The target was a DUF4806 domain-containing protein from the springtail Allacma fusca, possibly a single domain of it, and the binder was a nanobody. The structures and binding outcomes described here were computed, and none came from an assay.

Target sequence: MEHRPNAIMDVDADDIDFELLPFNNENDLRIFAEKLASDKALRYKTVQRFESFGGRKLSLQVGAILSDLLTDELAKTFSWLGQRGNANFSQLRLQKPIYAAAKRTAKEAGVVTQIQVKEAIENWLRHARDRIEAKKKKR

Starting nanobody: QVQLAESGGGLVQPGGSLRLSCSASGGYFLLDDVGWYRQAPGKQRELVASIGMDSSGKTNYADSVKGRFTISRDNVEKRVYLEMNNLKPEDTAVYYCNAERSFDFYWGQGTQVTVSS

The two are predicted to dock like this:
Amino acid sequence: MEHRPNAIMDVDADDIDFELLPFNNENDLRIFAEKLASDKALRYKTVQRFESFGGRKLSLQVGAILSDLLTDELAKTFSWLGQRGNANFSQLRLQKPIYAAAKRTAKEAGVVTQIQVKEAIENWLRHARDRIEAKKKKR
Amino acid sequence: QVQLAESGGGLVQPGGSLRLSCSASGGYFLLDDVGWYRQAPGKQRELVASIGMDSSGKTNYADSVKGRFTISRDNVEKRVYLEMNNLKPEDTAVYYCNAERSFDFYWGQGTQVTVSS
């Protein structure tokens, strides 16, 4: 019955591939995204890390992944397509490993779609300024 | 769903050779790459070799196996092979066939390779 890869390895905070997370500048985030295209071992580790955040709802898992990956100060400089002078998030192609991880968390085919992942990312990016303001209130 | 099956493991003396085979069913031609990982007791699973499934057939090898192992594919039989030569005791592990399609990873059940005198 369970023939899928399901060995969730402990995410090691000391793993050198992820030691710079969260990224606070666009150049480091782009370098990471470029490495994913050429490094099979990194692609595998990345999906495992993203899956480890889990969650009962897609939006919560996506938010946890993105908060692990980049700071809110960096996030506020992005939009999905880079409109109005923003950096273009979709060009990083990070929605692909996020989608793969979300599918593994859901366990059932067809429950999670690519459009749902895109919408969750867009929503998270759009509210970056709200999250920054919420942190100021707690200070 | 892609299913992977390994064969060709066994017990061999140091300096010996083995050839692992991985068959893929349910989507062989949709895969981005196929490769081999290995895991020794108490260690993390590590990439050994991979081969791209596009026309370039680009291969990658772990440093520890370069010059000794060769990965290849047979698209007619829908198999990927790992030829292992000059085997050393430190090559002892369970070897897993692995395939990837757009960040989805598929695994075989593993085949034991033991290099012992």

The site lay on helices, where target residues L36, A41, Y44, V47, P97 and A100 offered nonpolar surface among the positively charged K40, R43, K96 and K103. Numbering is sequential along each chain, without an antibody scheme, and all mutations were in the nanobody.

## Design 1: N98K and F103G

In CDR3, N98 hydrogen-bonded to and packed against target K40, while F103 rested on target L36, R43, V47, K96 and P97. Together, N98K and F103G were expected to reduce affinity sharply. No reliable pose emerged. Lysine would face another positive charge and glycine would remove the ring, so either could have been responsible.

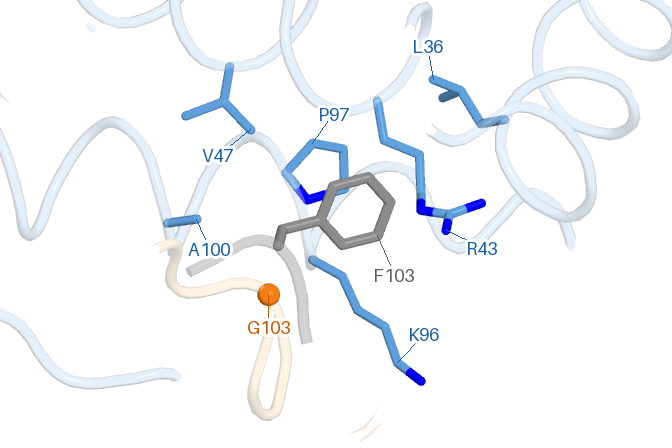
F103G laid onto the earlier pose near target L36, V47 and P97, with the old side chain gray, the new residue orange and target residues blue. These views use one predicted model apiece and draw its polar contacts as dashes; the text goes by what most predictions agree on, which may be fewer bonds.

## Design 2: F103N

F103N alone replaced that ring with a small amide. It was expected to hurt badly, and the nanobody could not be placed with confidence. Asparagine was probably too short and polar to cover the nonpolar patch.

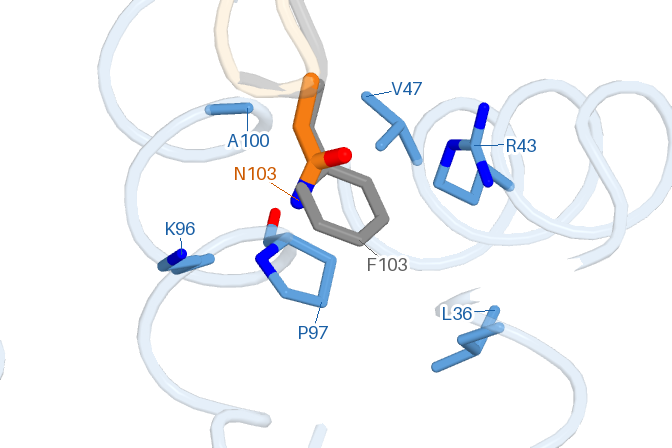
F103N beside target L36, R43, V47, K96 and P97.

## Design 3: D104S and F105Y

Further along CDR3, D104 formed a salt bridge with target K103, and F105 lay against target R43 and Y44. D104S with F105Y was expected to reduce affinity greatly. The pose was uncertain, and the loss of the charge pair could not be separated from the added hydroxyl.

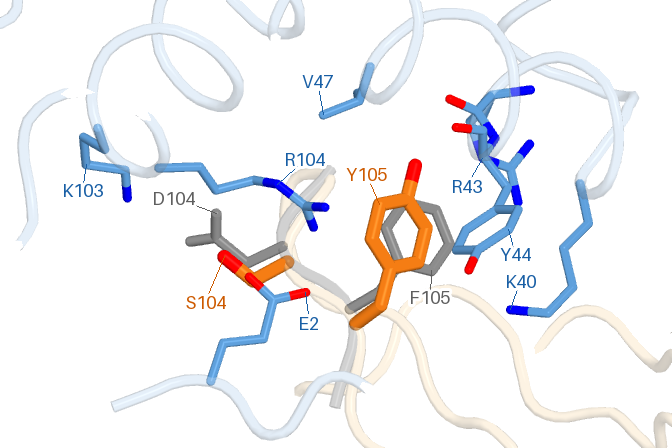
D104S and F105Y with target R43, Y44 and K103.

## Design 4: F105L

F105L put a branched aliphatic side chain in place of the ring on target R43 and Y44. This too was expected to hurt severely, leaving no dependable pose. Hydrophobicity alone seemed insufficient, perhaps because a flat ring fits these neighbours better.

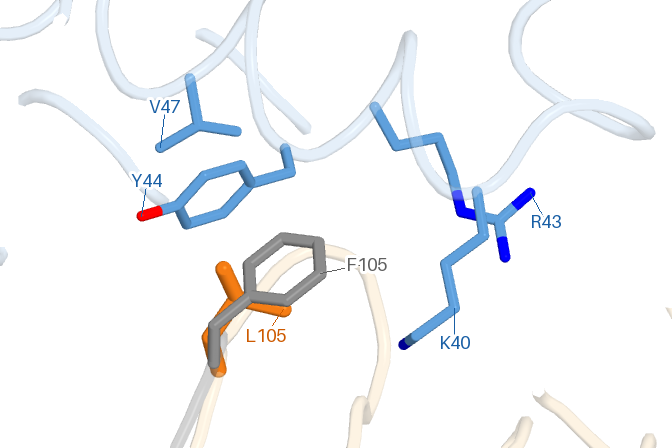
F105L near target K40, R43, Y44 and V47.

## Design 5: S50K and F103R

S50K changed a CDR2 serine that grazed target K40, and F103R changed the ring covering target V47 and P97. The pair was expected to reduce affinity steeply. No trustworthy pose resulted, possibly because both added positive charge directly against a basic surface.

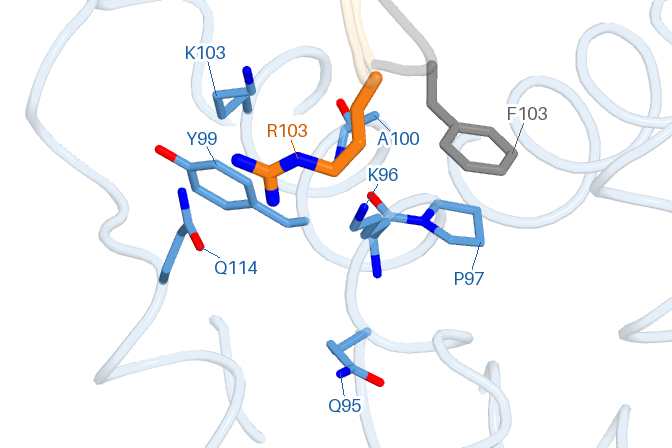
F103R laid onto the earlier pose near target K96, P97 and K103.

## Design 6: E100A and F103M

Nanobody E100 formed salt bridges with target K40 and R43 and packed against the latter. E100A, combined with F103M at the nonpolar patch, was expected to hurt greatly. The binding mode was unresolved. Removing both the acid and the ring plausibly weakened the hold on R43, which each had touched.

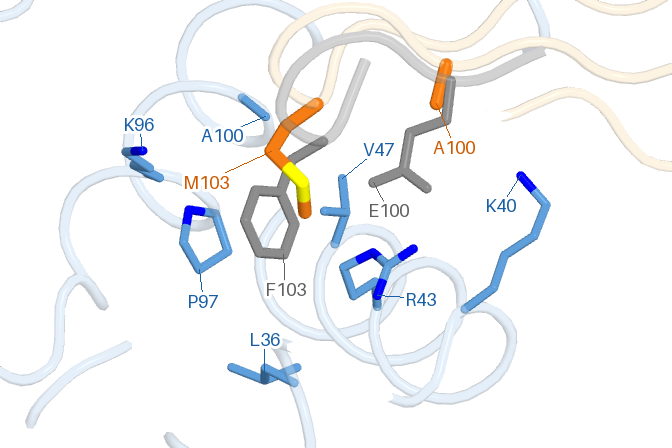
E100A and F103M laid onto the earlier pose around target K40, R43 and V47.

## Design 7: G52R

G52, in CDR2, had no stable contact with the target. G52R was expected to enhance affinity, and this became the working design. The arginine sat near the like charge of target R43, and framework Y37 lost its packing on target K40, so the contacts did not explain the gain.

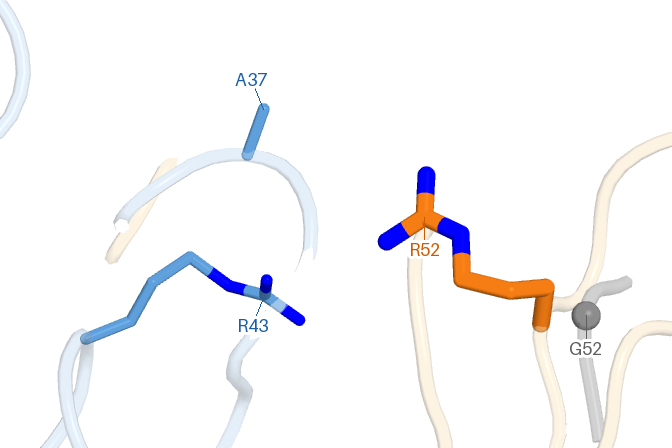
G52R near target A37 and R43.

## Design 8: D33V and F103E

D33, in CDR1, had packed on target K40 and formed salt bridges with K40 and R43 in the starting complex. D33V was paired with F103E, at the ring on the nonpolar patch. The combination was expected to reduce affinity drastically and gave no credible pose. It removed one acid from beside basic partners and put another on nonpolar surface, either of which could be costly.

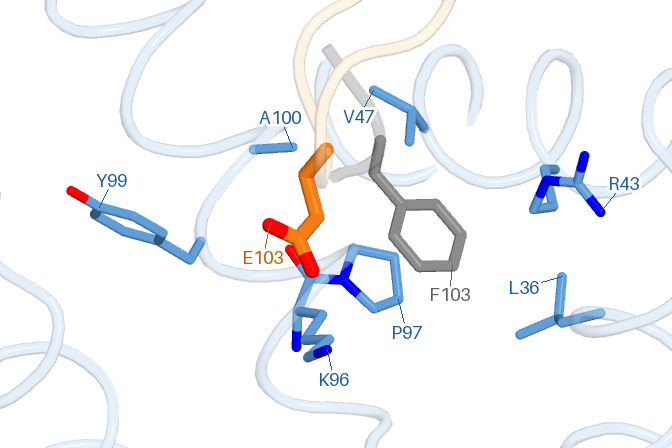
F103E laid onto the earlier pose near target L36, V47 and P97.

## Design 9: F29R

F29, in CDR1, made no lasting target contact. F29R was expected to leave affinity essentially unchanged and was not kept. The arginine also stayed clear of the target, which probably explained the indifference.

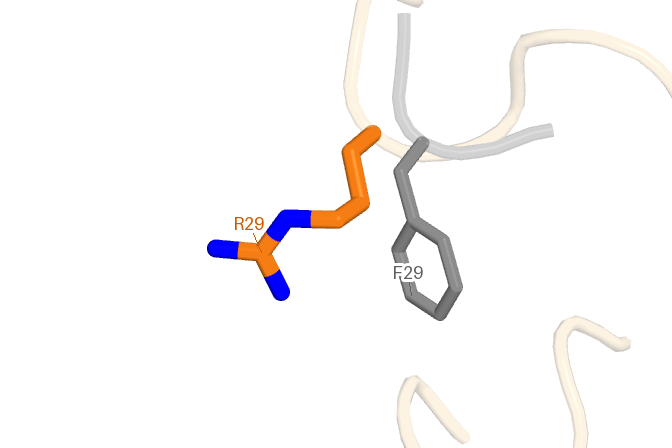
F29R, with no target residue close enough to draw.

## Design 10: S55R and S102N

S55, in CDR2, had no persistent contact, while S102, in CDR3, brushed target A100. S55R and S102N together were expected to help, and both joined R52 in the working design. R55 remained out of contact and N102 still only brushed A100, leaving the gain unexplained and neither mutation individually credited.

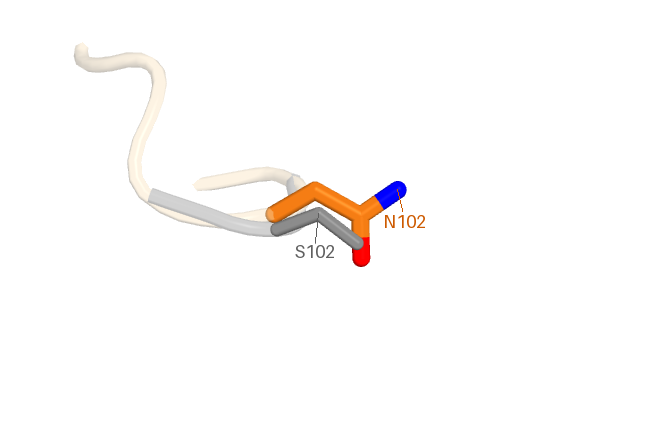
S102N, with no target residue near enough to show.

## Design 11: R52Q and N102Y

R52Q removed the charge near target R43, and N102Y enlarged the residue skimming target A100. The pair was expected to hurt substantially. Q52 made no stable contact, Y102 packed against target K96, and framework L47 lost its contact with target K40. The tyrosine may have shifted the binder, though losing R52 could equally have mattered.

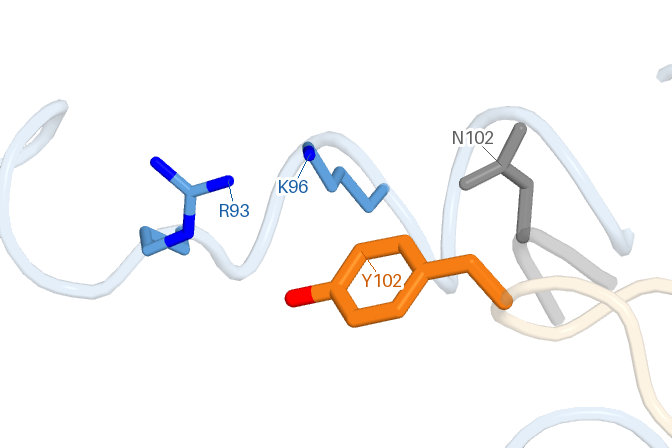
N102Y beside target R93 and K96.

## Design 12: R52W and F103M

In the working design, R52 lay near target R43, and F103 covered target R43, V47, K96 and P97. R52W with F103M was expected to reduce affinity markedly. W52 grazed target A37 and S38, M103 kept the ring's partners, and nanobody Y37 regained target K40. The contacts gave no clear cause, although flexible methionine may have fitted less snugly.

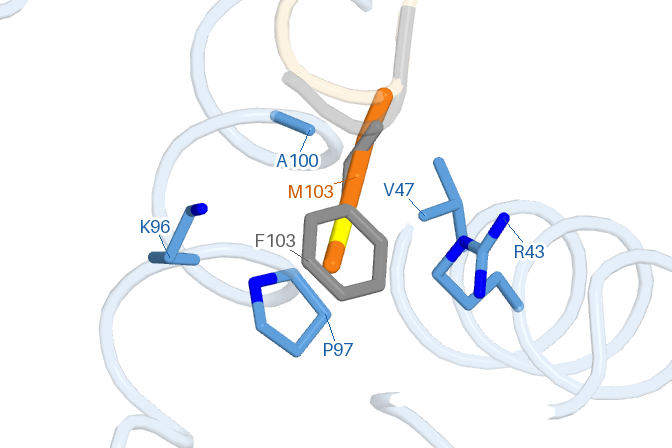
F103M against target R43, V47, K96 and P97.

## Design 13: S56K and N102S

S56K altered a CDR2 residue without stable contacts, and N102S restored the original serine at the edge of target A100. Together they were expected to hurt. K56 stayed off the target and S102 touched A100 only lightly, so the contacts offered no explanation.

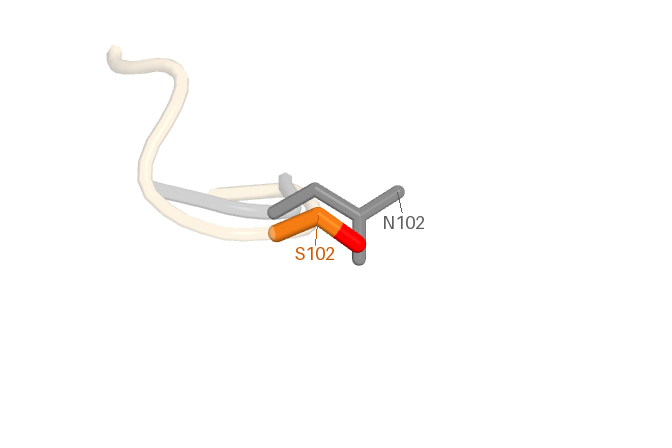
N102S, with no target residue within drawing range.

## Design 14: F103L

F103L alone replaced the ring on target R43, V47, K96 and P97. It was expected to reduce affinity. Leucine retained those partners and added target A100, suggesting that the ring's shape mattered more than simply reaching the same residues.

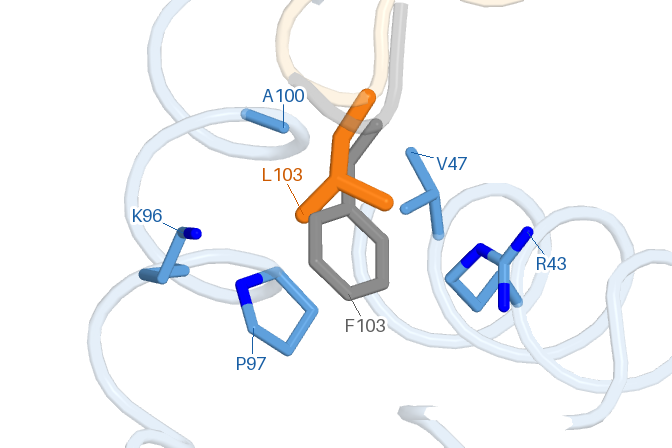
F103L among target R43, V47, K96, P97 and A100.

## Design 15: F29R and V34M

F29R returned at the noncontacting CDR1 position, alongside V34M, where valine had just touched target K40. The pair was expected to enhance affinity and entered the working design.

Neither new residue held a target contact. F103 regained target L36, while D33 lost its salt bridge to target K40, N98 its packing on K40, and F105 a contact with target V47. An indirect adjustment of the loops was possible. F29R had been neutral on an earlier background, which hinted at V34M, but that mutation was never tried alone.

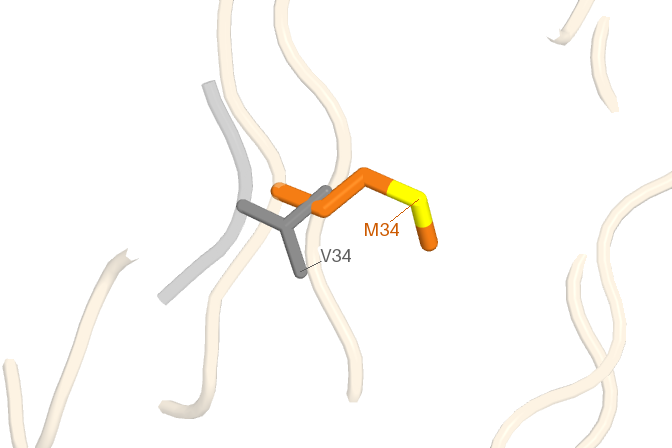
V34M, with no target residue close enough to appear.

## Design 16: E100Q and F103L

E100Q neutralized the acid bridging target K40 and R43, while F103L replaced the ring that again reached target L36. The two were expected to hurt severely, and no convincing pose remained. Leucine alone had been less damaging on the previous working design, suggesting that the lost charge added to the cost.

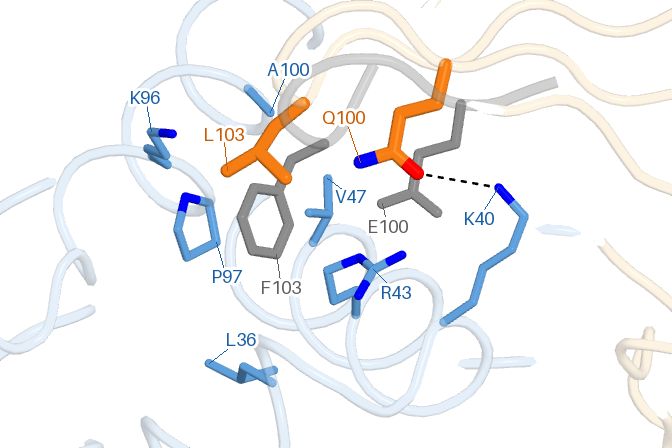
E100Q and F103L near target L36, K40, R43 and V47.

## What the target favored

Design 15 was the best overall, carrying F29R, V34M, G52R, S55R and S102N. Its interface was confidently modelled, and its predicted affinity was far better than at the start.

Final nanobody: QVQLAESGGGLVQPGGSLRLSCSASGGYRLLDDMGWYRQAPGKQRELVASIRMDRSGKTNYADSVKGRFTISRDNVEKRVYLEMNNLKPEDTAVYYCNAERNFDFYWGQGTQVTVSS

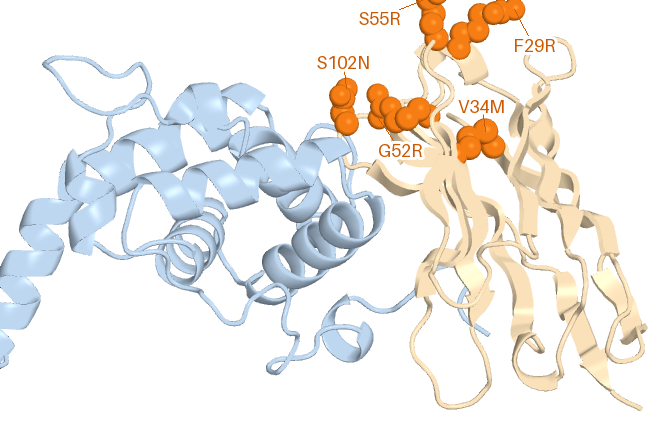
The final complex, with the target pale blue, the nanobody pale orange and side chains differing from the start as orange spheres.

The predictions favored keeping the CDR3 core: phenylalanine at nanobody position 103 over target L36, R43, V47, K96 and P97, and phenylalanine at 105 against target R43 and Y44, with framework W107 also on Y44. Every design replacing either phenylalanine fared worse, including single leucine substitutions.

Around these rings, the favored binder met positive charges with acids: E100 with target K40 and R43, D33 with target R43, and D104 with target K103. N98 hydrogen-bonded to target K40, on which nanobody L47 and S50 also packed. The acids and N98 were changed only in pairs with other mutations, so their individual importance was less certain.

The predictions argued against trading the rings for small, polar, charged or aliphatic residues, and more tentatively against removing the acids or placing lysine beside target K40. Gains came at the margins, including R52 despite its like-charged neighbour, for reasons the contacts did not reveal.